# Antibody replacements against a bacterial DUF3828 domain-containing protein

Target sequence: MQTPESVVKDLYKHHDQDQSPFFQTRSRASVDTYFVRKLADLIWKDVVSHQDEVGAIGADPLYNAQDTDIKNRSFGKAAIQNGLATVTVSFENFGEKQKVQFLLRQEKERWKIENIKYADGSSLMGWLTAN

Starting antibody Fv, with each chain numbered sequentially: VH: EVQLVESGGGLIQPGGSLRLSCAASGLTLKNFSMHWVRQAPGKGLEWVSVLLLLGKTGYADSVKGRFTISRNNSKNTLYLQMNSLRAEDTAIYYCARTLFGAFASWGQGTLVTVSS VL: DIQMTQSPSSVSASVGDRVTITCRASQGISTYLAWYQQKPGKAPQLLIYAASKLQSGVPPRFSGSGSGTDFTLTITSLQPEDFASYYCQQNYSKIGTTFGGGTKVEIK

Predicted complex (target, then binder):
């Protein structure tokens, strides 16, 4: 029923309404909706360790930015190899082209995000596991 | 044109409270990480506080527990609530917004003097 | 916390001189460094971001270089309006961003 693309699209839809798990959520279930267990555990640990204060997620993880003026956002078709789906989201931020790469795997027959990779070589998993 | 205008500074006794405001025009505050930076008379710049895009906050150790940063999106205004003020909090307080992590826009500053 | 050591604390120079200001970070900060100019009684203004990129409207006599721990701001031909204080700032940390101690450029 769901596709890798639909998971990513849904996450952005809620995020742009300030309703994604990244907006000071107190719900583990909200995190589990989108992320595989390993990543969800790390996100939740960051949330419970820091409450309303900044933690390991110090920028918007869907736009890799501390400031946004988003235009021309589009979602690529999933590329699936060895059970790993890759979905690329493209947009302009302050007129500069950006890409964010979502890696997804199935968990109990549902696609969930395993990592978010950025053009500068960093990733959400990397942010959460650094120091 | 981006403009940031601070207000609410003044003379206050130690232990008192003030709330600083930073009214913004030419930008939507919620789209930027917003900061307070202060400068004591004759001294350098000191970072005070941040309000990040996702609503998370951070504070310098010297002000943690005493200062609270916040925003009213409908008024496009940033605030700094300052409690338990000390003489060492005497400074000009600037609000600043980031662009690519650097402070691209600054207000003119508002003076806070904490003196007996 | 990342400490920024800025030098010199002051420099006396004449119009036309080349002025070099340095910052050293206590740990690697990649290119997450900015430079600011501040004139007396005024707010700071951004000169350089990402270590080497000129902010819009900044004259080309200003340049920034460096990465990692060592950074330089250069003014290649000092003008009367350049007599001011200069600060570096690391923005590698989202909280605890820190400034160098400042450099006052004075007329000789």
């Amino acid at each position: 029923m769901q596709t890798p693309e639909s998971v990513v699209k849904d996450l952005y839809k809620h995020h742009d309404q300030d309703q994604s798990p990244f907006f000071q959520t107190r719900s583990r279930a909200s995190v589990d909706t989108y992320f595989v267990r390993k990543l969800a555990d790390l996100i939740w640990k960051d949330v419970v360790s820091h409450q309303d204060e900044v933690g390991a997620i110090g920028a918007d993880p869907l736009y890799n930015a501390q400031d946004t003026d988003i235009k021309n956002r589009s979602f690529g078709k999933a590329a699936i190899q060895n059970g790993l789906a890759t979905v690329t989201v493209s947009f302009e931020n302050f007129g500069e082209k950006q890409k964010v790469q979502f890696l997804l795997r199935q968990e109990k027959e549902r696609w969930k995000i395993e990592n978010i990779k950025y053009a500068d070589g960093s990733s959400l998993m990397g942010w959460l596991t650094a120091n | 044109e981006v403009q940031l205008v601070e207000s609410g500074g003044g003379l206050i006794q130690p232990g008192g409270s003030l709330r600083l405001s930073c009214a913004a025009s030419g930008l939507t505050l919620k789209n930027f990480s917003m900061h307070w930076v202060r400068q004591a008379p004759g001294k350098g710049l000191e970072w005070v506080s941040v309000l990040l895009l996702l609503g998370k906050t951070g504070y310098a150790d010297s002000v943690k527990g005493r200062f609270t940063i916040s925003r009213n999106n409908s008024k496009n205004t940033l605030y700094l609530q300052m409690n338990s003020l000390r003489a060492e909090d005497t400074a000009i307080y600037y609000c600043a917004r980031t662009l690519f992590g650097a402070f691209a826009s600054w207000g003119q500053g508002t003076l806070v003097t904490v003196s007996s | 916390d990342i400490q920024m050591t800025q030098s010199p604390s002051s420099v006396s120079a004449s119009v036309g001189d080349r002025v070099t200001i340095t910052c050293r970070a206590s740990q690697g900060i990649s290119t997450y460094l900015a430079w600011y100019q501040q004139k007396p009684g005024k707010a700071p203004q951004l000169l350089i971001y990402a270590a080497s990129k000129l902010q819009s409207g900044v004259p080309p006599r200003f340049s920034g270089s460096g990465s990692g721990t060592d950074f330089t701001l250069t003014i290649t031909s000092l003008q009367p309006e350049d007599f001011a204080s200069y600060y570096c700032q690391q923005n590698y940390s989202k909280i605890g961003t820190t400034f160098g101690g400042g450099t006052k450029v004075e007329i000789k």

All structures, and all gains, losses and neutral effects described here, were computational estimates rather than measurements.

## Heavy-chain K30A, G55D and A104G

The mutant carrying heavy-chain K30A, G55D and A104G was predicted to bind more weakly than the starting antibody. In the parent, K30 in CDR-H1 formed a salt bridge with target D18, G55 in CDR-H2 hydrogen-bonded through its backbone to target Q24, and A104 made no persistent contact. Alanine could not preserve the salt bridge, but the mutant's placement was too uncertain to assign blame.

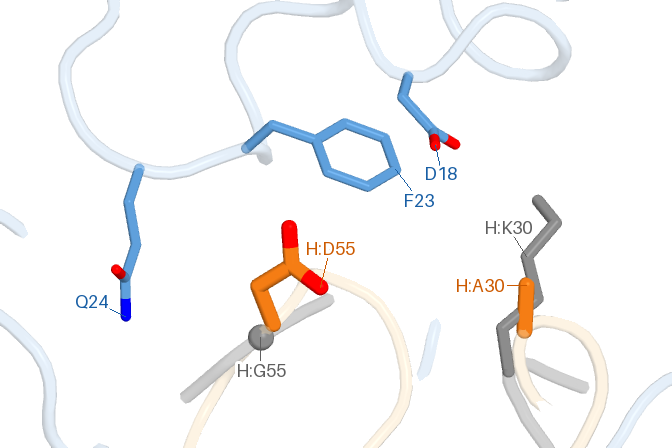
Heavy-chain G55D and K30A near target D18, F23 and Q24, with old side chains gray, new ones orange and target residues blue. Throughout, dashed lines are the polar contacts of just the one model drawn; some don't hold up in repeat predictions, and the text doesn't count them.

## Heavy-chain K30E, L54I and G101L

Combining heavy-chain K30E, L54I and G101L was expected to reduce affinity. L54 had rested against target F22, F23 and D60, while G101 grazed target D67. Glutamate at 30 might have repelled target D18, although no reliable complex emerged to support this.

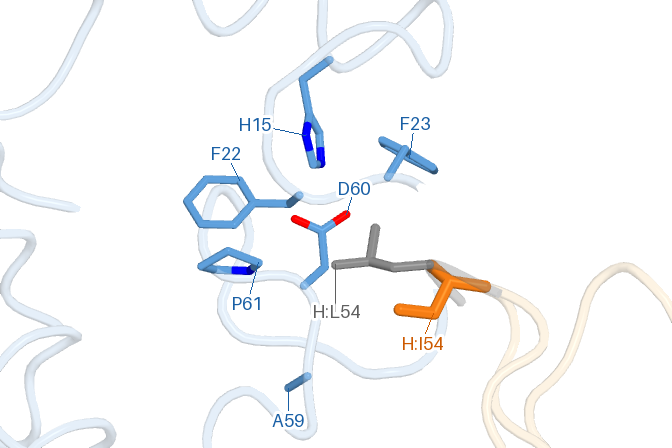
Heavy-chain L54I beside target F22, F23, D60 and P61.

## Light-chain K94Y

Light-chain K94Y alone gave weaker predicted binding. The CDR-L3 lysine had lain against target G58 and Q66. A rigid ring may have fitted there less easily, but the mutant could not be positioned with confidence.

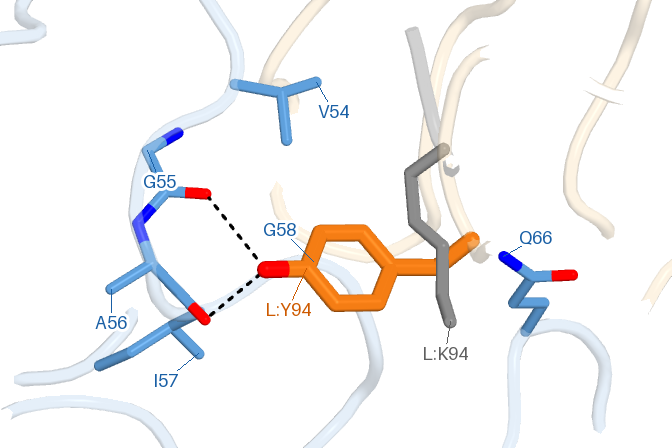
Light-chain K94Y near target V54, G58 and Q66.

## Heavy-chain T57V and T98S, light-chain Y32F

Heavy-chain T57V and T98S with light-chain Y32F left predicted affinity essentially unchanged, and the parent stayed. T57 had made backbone hydrogen bonds with target D52 and V54; valine kept the D52 bond and leaned against D52 and E53. Position 98 still only brushed target D67, and light-chain 32 remained out of steady contact.

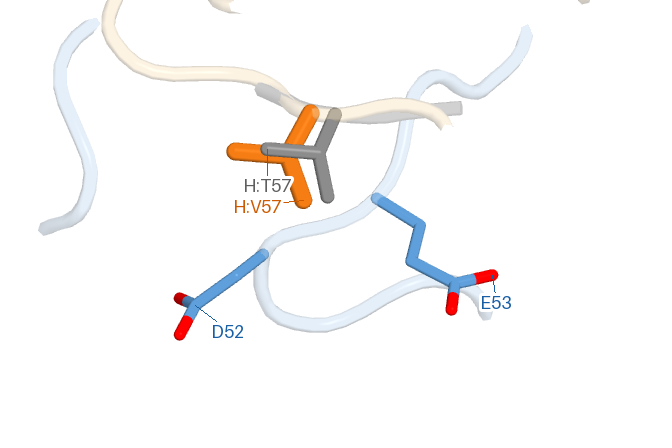
Heavy-chain T57V with target D52 and E53.

## Heavy-chain L54I

With heavy-chain L54I alone, the antibody was predicted to bind more tightly, and it became the parent. Isoleucine kept the contacts with target F23 and D60 but not F22. Heavy-chain S33 gained a hydrogen bond to target Q66, while heavy-chain G55 lost its bond to target Q24. The β-branched side chain may have seated the loop better, so the earlier triple mutant probably suffered from K30E, G101L or both.

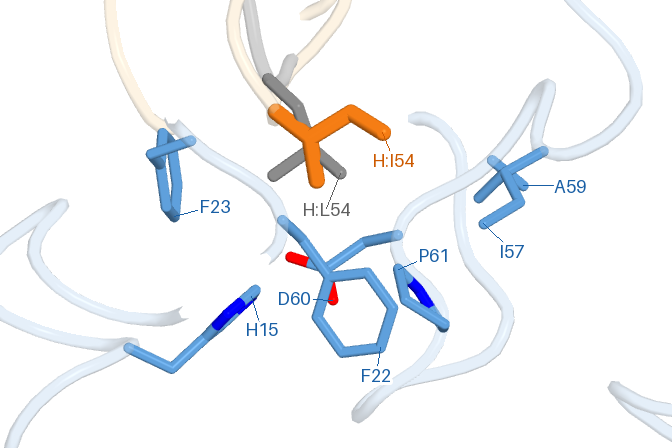
Heavy-chain L54I among target F22, F23, D60 and P61.

## Heavy-chain S33R, G55D and K56T

Heavy-chain S33R, G55D and K56T together were expected to reduce affinity. R33 traded serine's hydrogen bonds with target Q66 for packing there, plus a salt bridge and backbone bond to D67. D55 met target F23 and Q24 but approached the like-charged D18. K56 had bonded to the target Q51 backbone and lain along D52 to V54, whereas threonine reached only V54. That shortening, along with lost backbone bonds from heavy-chain T57 and F100, may have outweighed the gains.

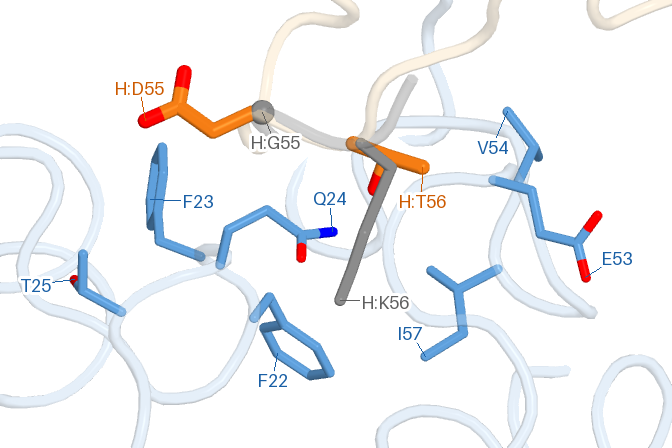
Heavy-chain K56T and G55D near target F23, Q24, E53 and V54.

## Heavy-chain S33R, L53T and K56R

Tighter binding was predicted for heavy-chain S33R, L53T and K56R, and this mutant became the parent. R56 left target Q51 to form a salt bridge with D46, bond to the V54 backbone and lie against I57. R33 bonded to the target G58 backbone, leaned on Q66 and used its own backbone to bond with D67. T53 largely gave up leucine's packing against target Q66 and D67. Arginine's reach and multiple hydrogen-bond donors plausibly suited this acidic surface, though the individual contributions were not separated.

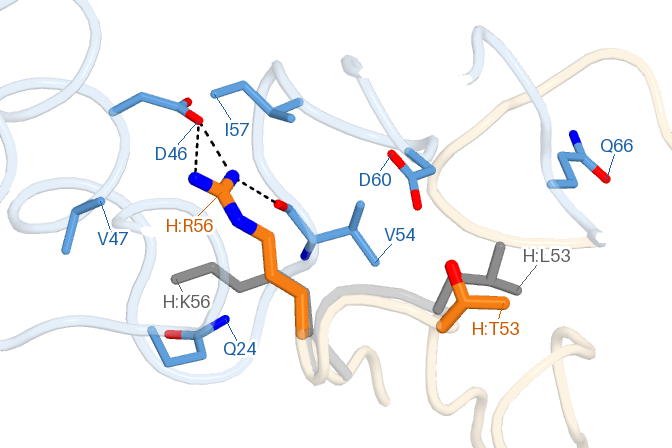
Heavy-chain K56R and L53T with target D46, V54, I57 and Q66.

## Heavy-chain F100Y

Heavy-chain F100Y was predicted to be neutral and was not retained. This CDR-H3 phenylalanine only skimmed target D67, and tyrosine made no lasting contact, apparently leaving its hydroxyl without a target partner.

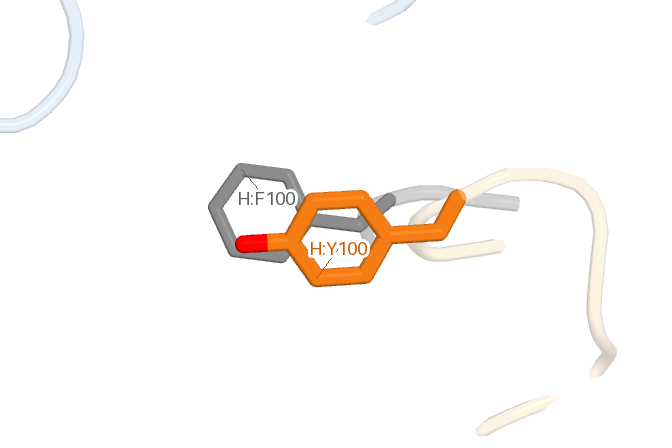
Heavy-chain F100Y, with no target residue close enough to draw.

## Heavy-chain R33L, I54T and Y59F

The heavy-chain R33L, I54T and Y59F mutant was predicted to bind far more weakly. In the parent, R33 bonded to the target G58 backbone, I54 nestled against target F23, D60 and P61, and Y59 touched target D52. Losing a hydrogen-bonding side chain at 33 and hydrophobic bulk at 54 could both have hurt, but the modelled complex was unreliable.

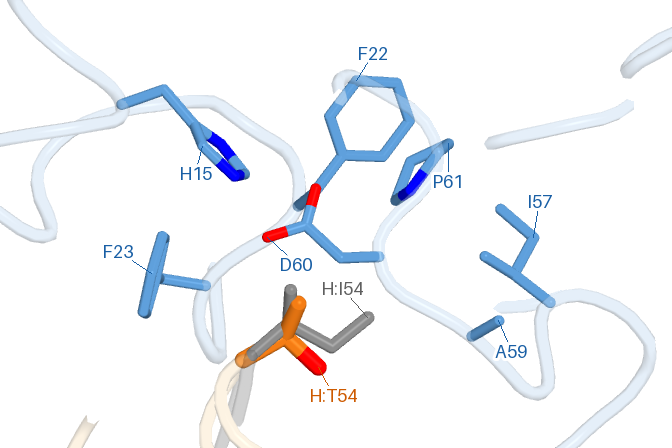
Heavy-chain I54T near target F22, F23, D60 and P61.

## Heavy-chain I54N, G55D and R56K

A large loss of affinity was also expected from heavy-chain I54N, G55D and R56K. Asparagine brought a polar amide to the site by target F23 and P61, aspartate added charge near F23 and Q24, and lysine replaced the arginine that bridged to D46. Without a dependable structure, these effects could not be disentangled.

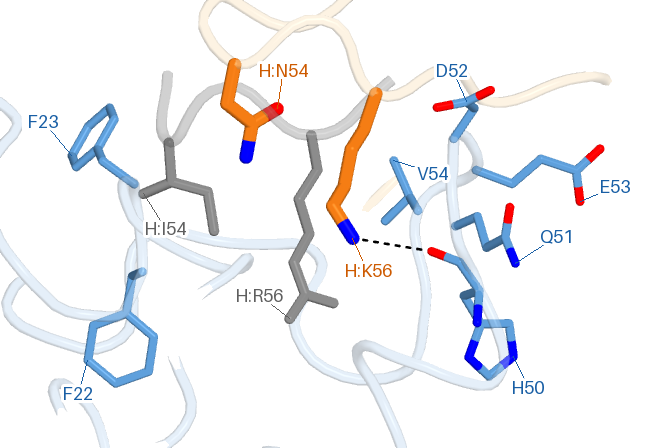
Heavy-chain R56K and I54N near target F22, F23 and the Q51 to V54 stretch.

## Heavy-chain R33Y

On its own, heavy-chain R33Y was predicted to weaken binding greatly. Tyrosine preserved the bond to the target G58 backbone and the Q66 contact, but the backbone bond to D67 was now made by heavy-chain F100, and heavy-chain I54 lost target F23. These modest shifts hardly explained so large a drop; losing positive charge near D67 may have contributed.

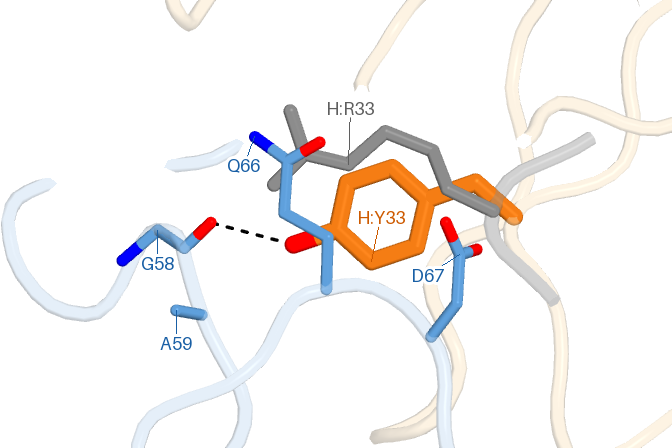
Heavy-chain R33Y beside target G58, Q66 and D67.

## Heavy-chain G55D, L99F and F100E

Heavy-chain G55D, L99F and F100E were expected to enhance affinity, giving a new parent. Where glycine had only grazed target F23 and Q24, D55 settled against both and made a backbone hydrogen bond to Q24, despite the nearby negative D18. L99 had touched target F94, but neither F99 nor E100 held a steady contact. The visible gain was at 55, although G55D was never tested alone and had appeared in several mutants with weaker predicted binding.

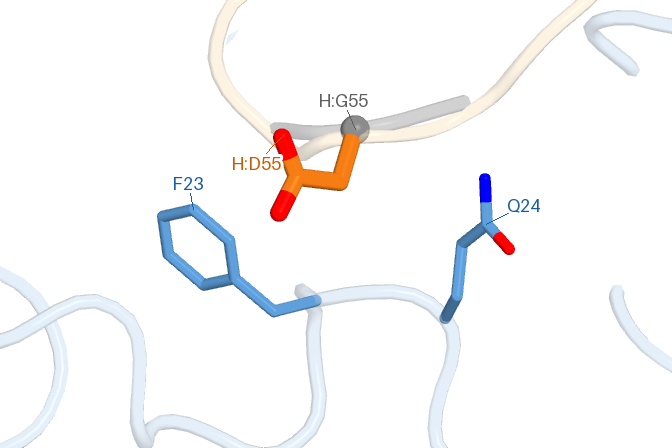
Heavy-chain G55D with target F23 and Q24.

## Heavy-chain I54M

Predicted affinity fell with heavy-chain I54M. Methionine retained the contacts with target F22, F23, D60 and P61 and added H15. Elsewhere, heavy-chain R56 lost its salt bridge to target D46, and heavy-chain R33 exchanged its bond to target G58 for a salt bridge with D67. The longer side chain may have nudged its neighbors out of position.

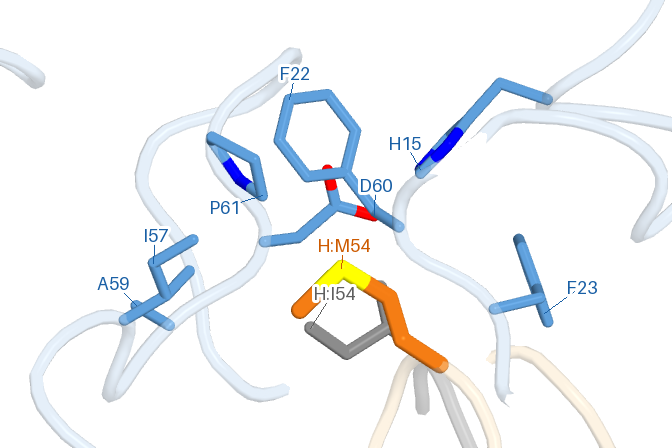
Heavy-chain I54M among target H15, F22, F23, D60 and P61.

## Heavy-chain R56T and G58N, light-chain K94Y

Heavy-chain R56T and G58N with light-chain K94Y were predicted to weaken binding. T56 touched target V54 but lacked arginine's salt bridge and hydrogen bond, a likely cost. N58, like glycine, only skirted target E53 and V54. Light-chain Y94 reached target G58, and heavy-chain R33 lost its bond to that residue.

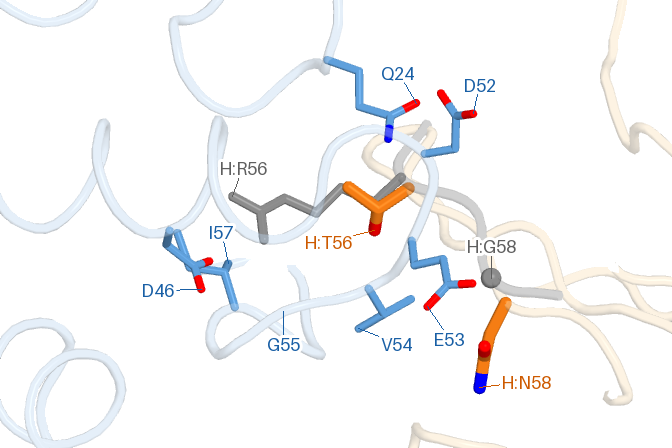
Heavy-chain R56T and G58N near target D46, E53, V54 and I57.

## Heavy-chain F32V, R56Q and T98N

Much weaker binding was predicted for heavy-chain F32V, R56Q and T98N. Valine surrendered most of the ring's packing against target D67 and F94. Neutral Q56 bonded to the target G55 backbone in place of arginine's D46, V54 and I57 contacts, while position 98 remained marginal. The losses at 32 and 56 probably compounded.

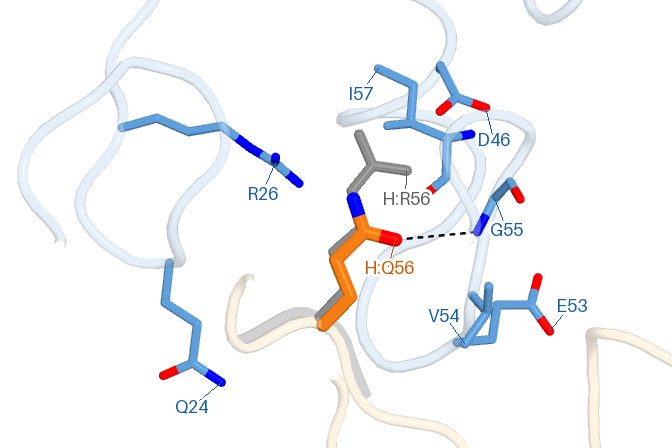
Heavy-chain R56Q near target D46, V54, G55 and I57.

## Heavy-chain T98S

Heavy-chain T98S made no appreciable difference to predicted affinity, so threonine stayed. Both side chains lay at the fringe of target D67. Heavy-chain F99 gained contacts with target D67 and F94, without evident benefit.

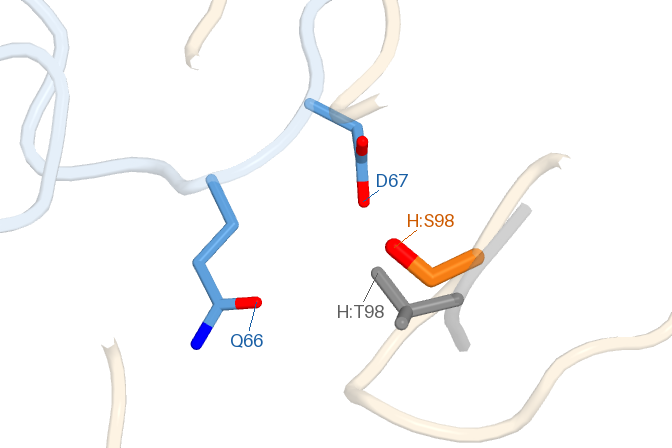
Heavy-chain T98S near target Q66 and D67.

## Light-chain K94Y

In this parent, light-chain K94Y was expected to reduce affinity sharply. Lysine had only brushed target V54 to A56, whereas tyrosine pressed against V54 and G58 and bonded to the G55 backbone. Heavy-chain R33 again lost its bond to target G58, suggesting that the ring disturbed this loop, although the contacts did not account for the size of the loss.

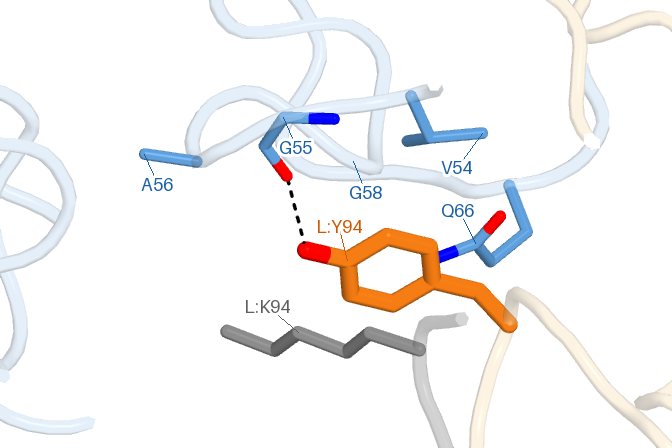
Light-chain K94Y near target V54, G55 and G58, with the old binder overlaid on the new pose.

## The resulting antibody and the target's preferences

The best design carried heavy-chain S33R, L53T, L54I, G55D, K56R, L99F and F100E. It had a confidently modelled interface and was predicted to bind far more tightly than the starting antibody.

Final sequence: VH: EVQLVESGGGLIQPGGSLRLSCAASGLTLKNFRMHWVRQAPGKGLEWVSVLLTIDRTGYADSVKGRFTISRNNSKNTLYLQMNSLRAEDTAIYYCARTFEGAFASWGQGTLVTVSS VL: DIQMTQSPSSVSASVGDRVTITCRASQGISTYLAWYQQKPGKAPQLLIYAASKLQSGVPPRFSGSGSGTDFTLTITSLQPEDFASYYCQQNYSKIGTTFGGGTKVEIK

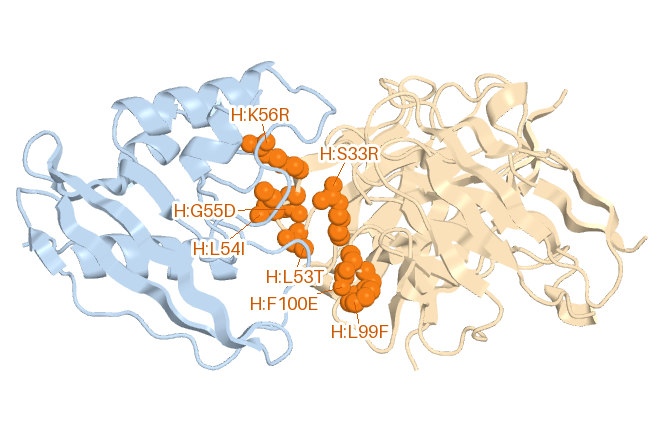
The final complex, with the target pale blue, the antibody pale orange and replaced side chains as orange spheres.

The predictions favored an interface carried by CDR-H1 and CDR-H2. On the heavy chain, they favored arginine at 33, between target G58 and D67, and at 56, reaching target D46. At 54, against target F22, F23 and P61, isoleucine outperformed both leucine and methionine. Aspartate suited 55 in one combination only. Heavy-chain K30 and K64 paired with target D18 and E53, F32 covered target F94, and the backbones of N31, T57 and Y59 supplied hydrogen bonds. Conservative replacements at heavy-chain 98 and 100 mattered little.

The clearest things to avoid were tyrosine at heavy-chain 33 or light-chain 94 and methionine at heavy-chain 54. Combined mutants also argued, less directly, against a polar residue at heavy-chain 54, shrinking F32, or removing positive charge at heavy-chain 30 or 56.